The target is a PrcB C-terminal domain-containing protein from Clostridia.

Target sequence: MKGRRILCMLTAAALLSSGCSARRADREKTGELEYETVDGPELPETLRQKIEKEKDEPFLLAYGDGGRLYIALGYGEQESGGYSVRIEEAYETEDAVCIRTCLTGPDEGEEVLREADYPWAALEADYTEKRILWEM

Starting nanobody, numbered sequentially along the chain: EVQLAESGGGLVEPGGSLRLSCAASGRVDRINDMGWGRQAPGKQRELVATISRDGSAYYVDSVKGRFTISRDNAKNTVYLQMNSLKPEDTAVYYCNALTALTPPLMLLSWGQGTQVTVSS

Co-folded model of the target and the binder:
Amino acid sequence: MKGRRILCMLTAAALLSSGCSARRADREKTGELEYETVDGPELPETLRQKIEKEKDEPFLLAYGDGGRLYIALGYGEQESGGYSVRIEEAYETEDAVCIRTCLTGPDEGEEVLREADYPWAALEADYTEKRILWEM
Amino acid sequence: EVQLAESGGGLVEPGGSLRLSCAASGRVDRINDMGWGRQAPGKQRELVATISRDGSAYYVDSVKGRFTISRDNAKNTVYLQMNSLKPEDTAVYYCNALTALTPPLMLLSWGQGTQVTVSS
């Protein structure tokens, strides 16, 4: 097996395979979400603490603070290190913020810790009351 | 705070149908969107479908046209009608709900899962 890159592009390939993804991508989309990725130390304490409690299973946490919206998304326990979560697309519709992510694993032959890991990613954006859709 | 209980999984032949149900209990007044995800052996959990309180549904491409999500707000129950099932649909199906916890925090909660096996 050659370097199994579980690329978010497989998600894009799935989007192209039936045409439904194109319709989904264009349905109600009103614009891109303006966001910044956020590292753990920069997250509000309440959110960090909750992530630690929820990270064993796939999770989405959203937190409003000071006119900002923080969203953390994780894929739960992985068998080893070398996994990371990438935000592939973030956009808005009339009624929702839509975030598509993918989980990327270690490259073939990459040395990784043989211990459980809990990959997640977070973003910060302007506060909104819109629904949140997670396309995992 | 919110508990989700799935039912309706089972073994079915390719081309068959199943209807999944998920009942929410606890702080059901705090539930926004409800939906379904699935996790096949050796794969990551993936979104299947979601539905808002007002009935706006979203489906991933692989199930569009075959699966129908619906919701009964009075019963706090979400359903997944699965038709034209394929072996590739074999997975544990998890109900989910986006819930408001202690403000300003929201969490996507999951149920325990129900097994769906599509096998000839």

Every structure and binding effect described here is computed, not measured.

Q: What happens on replacing D with P at position 33, in the binder's CDR1?

A: The predicted effect is strongly negative. In the template, the best design so far, D33 forms a salt bridge with the target's R131. Proline cannot supply that charge and also constrains the backbone. The variant has no reliable pose, so its contacts cannot be read.

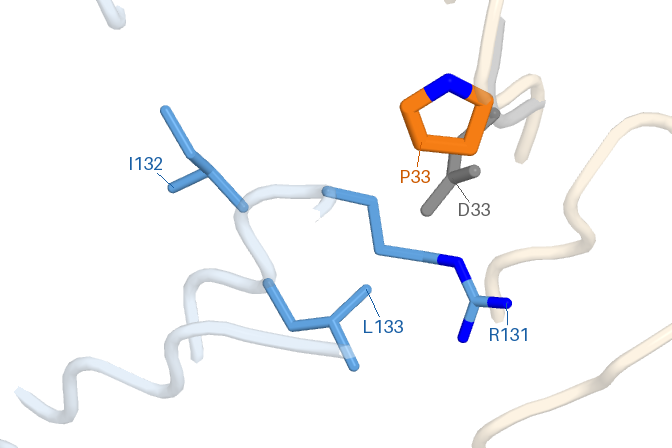
D to P at position 33 near target R131, I132 and L133, with the old side chain gray, the new one orange and target residues blue. Dashes in these pictures mark polar contacts in a single prediction; the text goes by what most predictions agree on, which may be fewer bonds.

Q: How does D to F at position 33 fare?

A: Again the predicted effect is strongly negative, and the binder cannot be placed with confidence. Phenylalanine offers a bulky, uncharged ring where the target's R131 had an acidic partner, a likely mismatch.

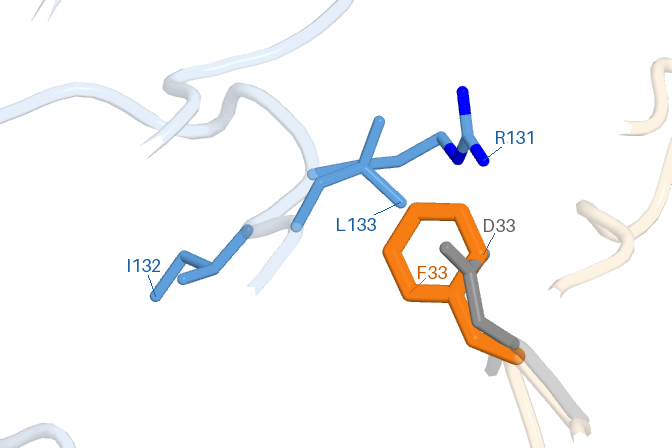
D to F at position 33, laid onto the template's pose, with target R131, I132 and L133.

Q: And D to T at position 33?

A: This replacement has a large negative predicted effect. Threonine is small and polar but neutral, and no dependable pose emerges. Modest size and a hydroxyl apparently cannot stand in for the salt bridge.

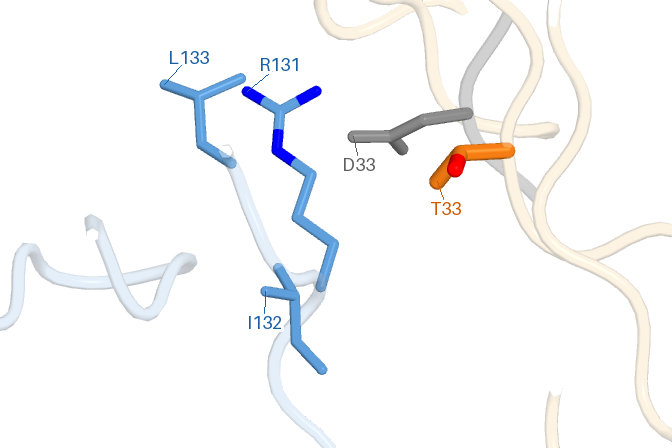
D to T at position 33, with target R131, I132 and L133.

Q: What does L to Y at position 105, in CDR3, do?

A: Its predicted effect is sharply negative. L105 rests against the target's K50 and Y63. Tyrosine keeps both, reaches the target's L47 and hydrogen-bonds to its T46, while binder Y58 gains a hydrogen bond to target E135. These added contacts do not explain the loss, and the template stays.

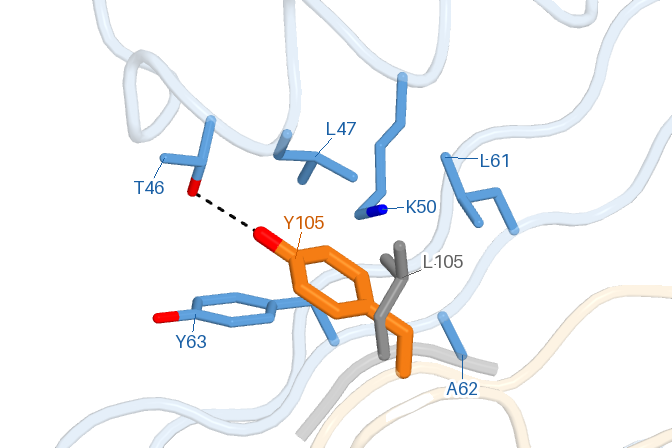
L to Y at position 105, with target T46, L47, K50 and Y63.

Q: What follows from S to D at position 52, in CDR2?

A: The predicted effect is heavily negative. S52 lies against the target's R131, so an acid might seem suitable, yet the variant's placement becomes uncertain. Possibly a second carboxylate is unwelcome so near binder D33, which already pairs with that arginine.

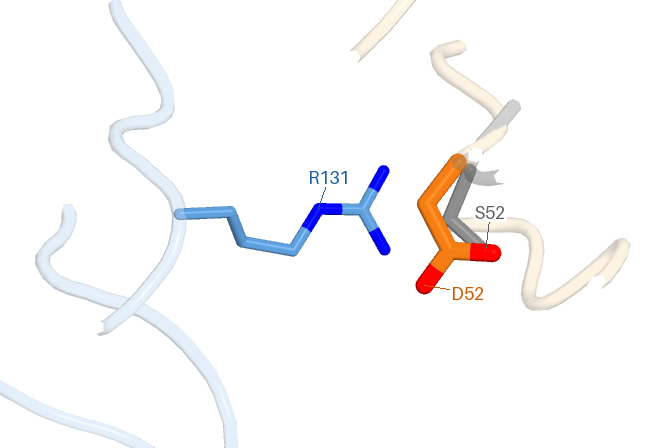
S to D at position 52, with target R131.

Q: How about S to D at position 56, also in CDR2?

A: The predicted effect is neutral. S56 only grazes the target's D95 and R131. Aspartate puts a like charge near D95, while binder Y58 gains a hydrogen bond to target E135. The two may offset each other, and the serine is kept.

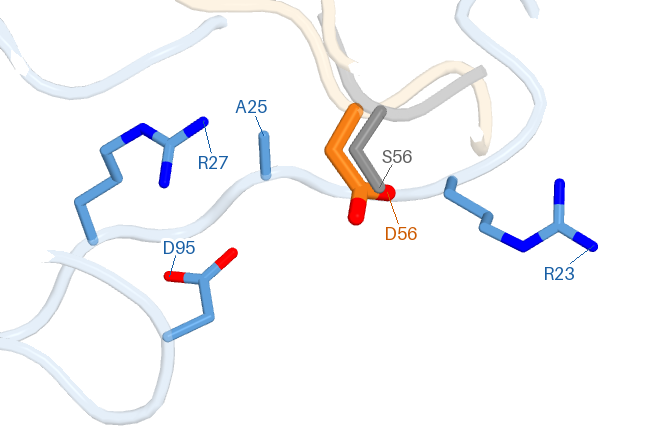
S to D at position 56, with target R23, A25, R27 and D95.

Q: What comes of D to Q at position 33?

A: The predicted effect is strongly negative. Glutamine trades the salt bridge with target R131 for a hydrogen bond to the backbone of target I132. Binder M106 gains contact with target A62, but binder L47 and T50 lose target E135 and L133, respectively. A neutral hydrogen bond seems a poor substitute for the charge pair.

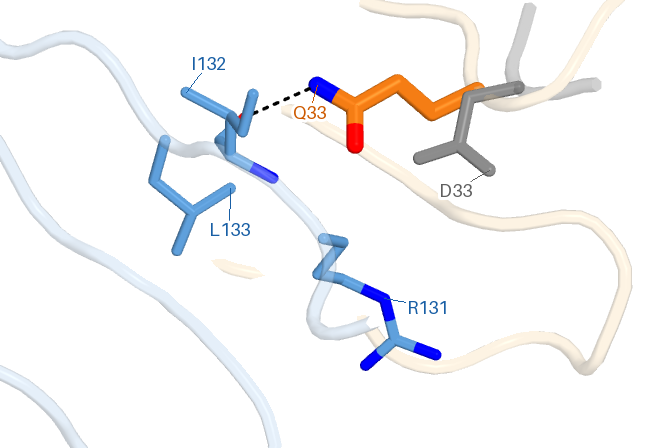
D to Q at position 33, with target R131, I132 and L133.

Q: What is the result of S to Y at position 56?

A: The predicted effect is positive, and this variant becomes the template. Where serine hardly reached the target, tyrosine lies against the target's R27, and the pose shifts. Aromatic rings pair well with arginine's flat guanidinium group, though the gain may owe as much to added bulk or the altered pose.

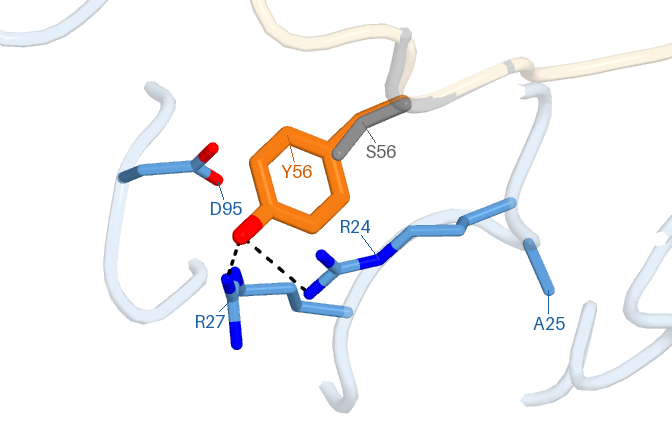
S to Y at position 56, with the old binder laid onto the new pose and target R24, A25, R27 and D95.

Q: How does D to H at position 33 compare with this template?

A: It brings a large negative predicted effect. Histidine hydrogen-bonds to the backbone of target I132 and touches L133, but the salt bridge is gone. Binder N32 picks up target R131 and binder M106 picks up A62, while binder Y58 loses L133. Every replacement tried here removes the negative charge, the likeliest common cause.

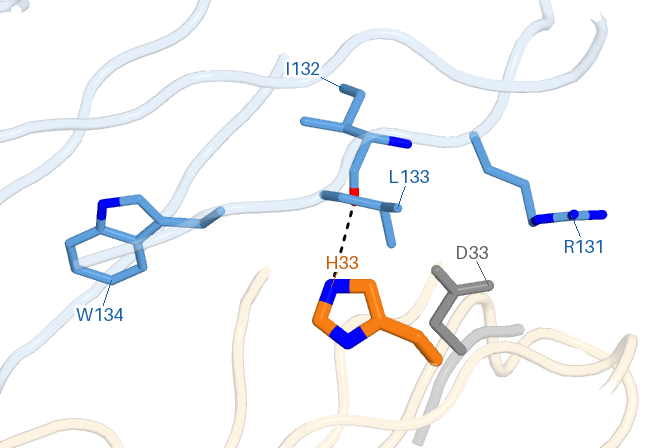
D to H at position 33, with target R131, I132, L133 and W134.

Q: What about I to Y at position 51, in CDR2?

A: Here the predicted effect is negative. Isoleucine touches the target's R23, whereas tyrosine meets A22 instead. Position 51 usually points into a nanobody's core, so the ring may be too large to sit comfortably, although the contacts do not establish this.

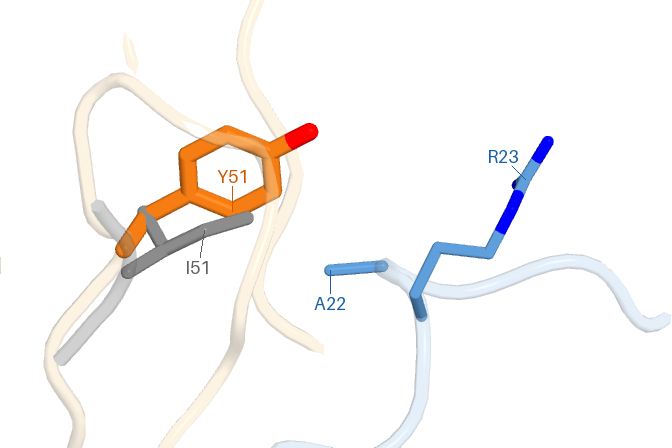
I to Y at position 51, with target A22 and R23.

Q: What happens with P to R at position 104, in CDR3?

A: The predicted effect is positive, so R104 joins Y56 in the template. Proline lies against the target's Y63 and G64, with a backbone hydrogen bond to G64. Arginine preserves all this and adds a hydrogen bond to Y63 and a salt bridge with target D65, the probable source of the gain. Nearby, binder M106 gains contact with target A62, and binder L105 loses K50.

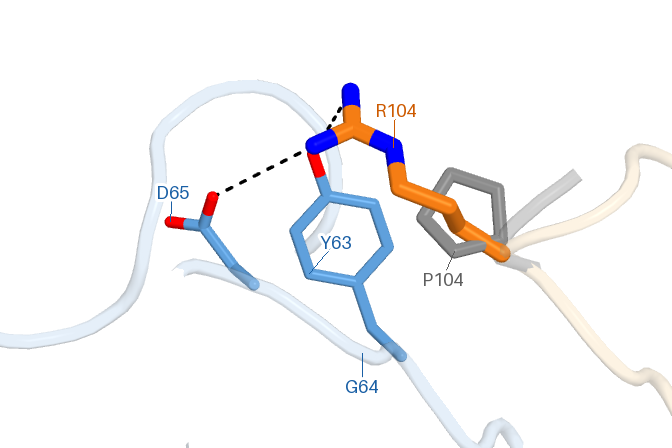
P to R at position 104, with target Y63, G64 and D65.

Q: How does I to V at position 51 turn out?

A: The predicted effect is negligible. In the current template, I51 only brushes the target's A22 and R23, and the shorter valine makes no lasting contact with the target. A compact hydrophobic residue appears sufficient, and isoleucine remains.

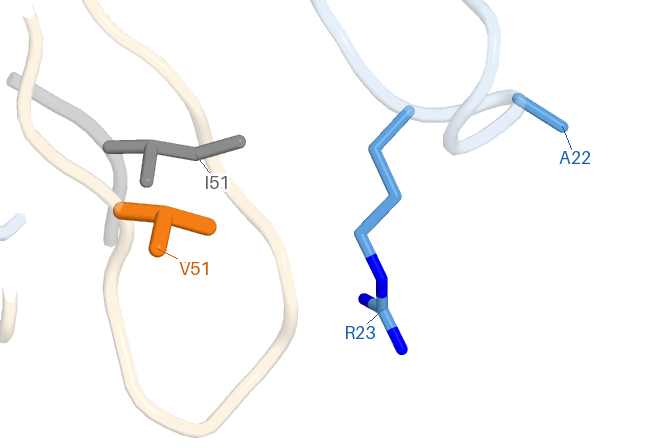
I to V at position 51, with target A22 and R23.

Q: What does Y to I at position 56 do?

A: The predicted effect is about nil, and tyrosine is retained. Y56 now lies against and hydrogen-bonds to the target's R24 and R27. Isoleucine gives these up, and its backbone bonds to target R131 instead. Binder Y58 loses target D26, and binder R104 loses its hydrogen bond to Y63. That these losses cost so little suggests the tyrosine's particular contacts are dispensable.

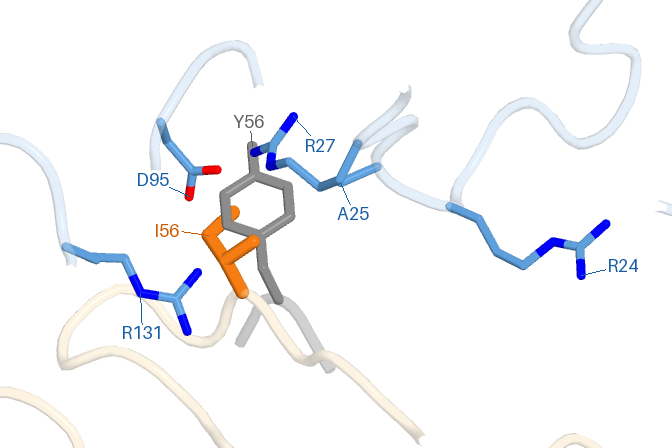
Y to I at position 56, with target R24, R27, D95 and R131.

Q: And L to M at position 105?

A: The predicted effect is neutral, leaving leucine in place. L105 touches the target's Y63, while methionine also extends to T46, K50 and L61. Wider contact earns nothing, but this site may accommodate a flexible aliphatic chain more easily than tyrosine's rigid ring.

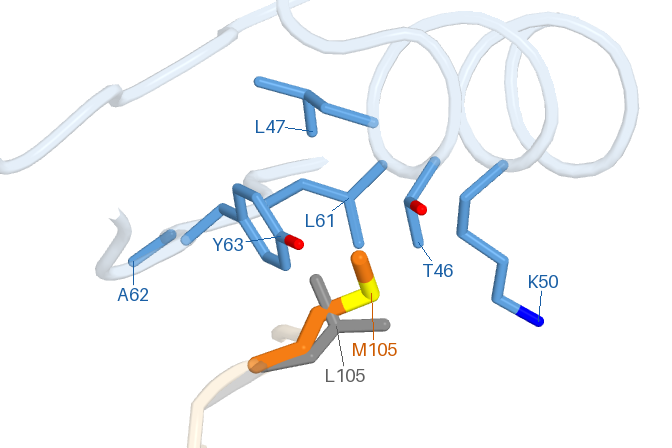
L to M at position 105, with target T46, K50, L61 and Y63.

Q: What follows from L to I at position 107, in CDR3?

A: There is essentially no predicted effect. Both isomers nestle against the target's E54 and L61, and the variant adds a contact between binder L98 and target I132. Similar size and hydrophobicity probably make them interchangeable. The template keeps leucine.

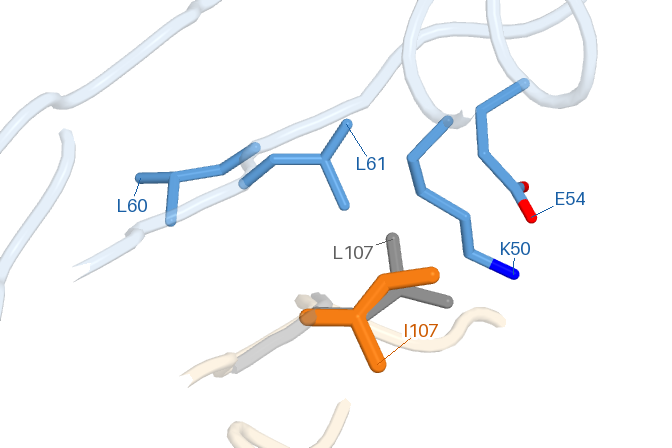
L to I at position 107, with target K50, E54, L60 and L61.

Q: How does Y to R at position 56 fare?

A: The predicted effect is neutral, so the template stands. Arginine leaves the target's R24 and R27 to form a salt bridge with D95, which also brings it near the like-charged target R131. The pose shifts, binder Y58 loses target E135, and binder R104 loses its hydrogen bond to Y63. Gains and losses plausibly cancel.

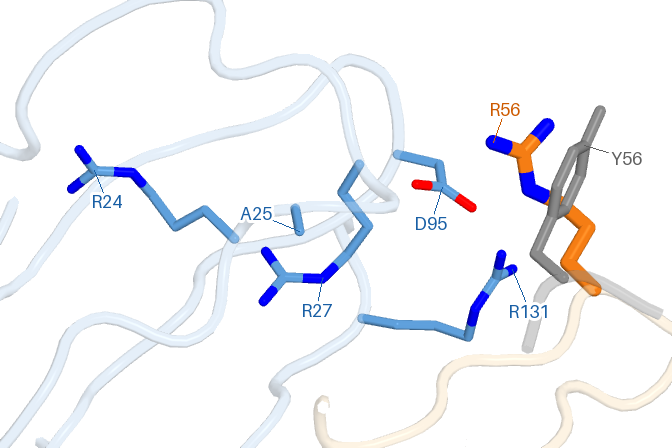
Y to R at position 56, with target R24, R27, D95 and R131.

The best design overall carries S to Y at position 56 and P to R at position 104. It is predicted to be far better than the starting nanobody, with a confidently modelled interface.

Final sequence: EVQLAESGGGLVEPGGSLRLSCAASGRVDRINDMGWGRQAPGKQRELVATISRDGYAYYVDSVKGRFTISRDNAKNTVYLQMNSLKPEDTAVYYCNALTALTPRLMLLSWGQGTQVTVSS

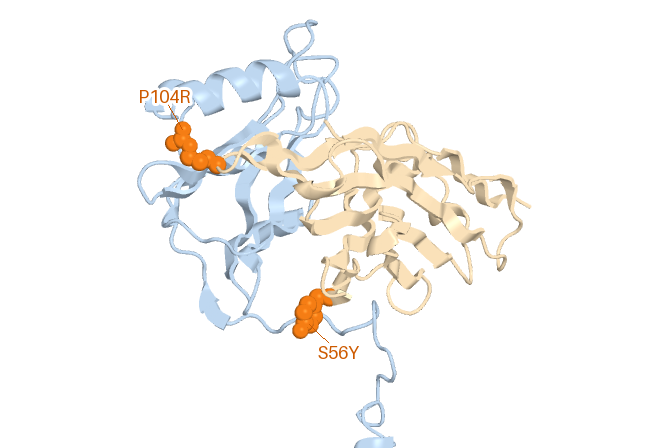
The final complex, with the target pale blue, the binder pale orange and the side chains that differ from the start as orange spheres.

The predictions favor charge pairs at binder positions 33 and 104: aspartate facing the target's R131, and arginine reaching its D65. CDR3 runs along the target's L60 to G64, held by backbone hydrogen bonds from R104, M106 and L108, and aliphatic side chains suit positions 105 and 107. Position 56 favors a larger residue than serine, with tyrosine, isoleucine and arginine performing alike through different contacts.

The binder's framework also contributes, although these positions are untested. Q44 meets the target's Y75, Q78 and L103, R45 pairs with its E57, and W110 meets its P58 and M136. In CDR2, binder T50 and Y58 cover target L133.

The predictions argue against losing the acid at 33, adding one at 52, or placing tyrosine at 51 or 105. They also show that extra contacts alone are no guarantee of a better design.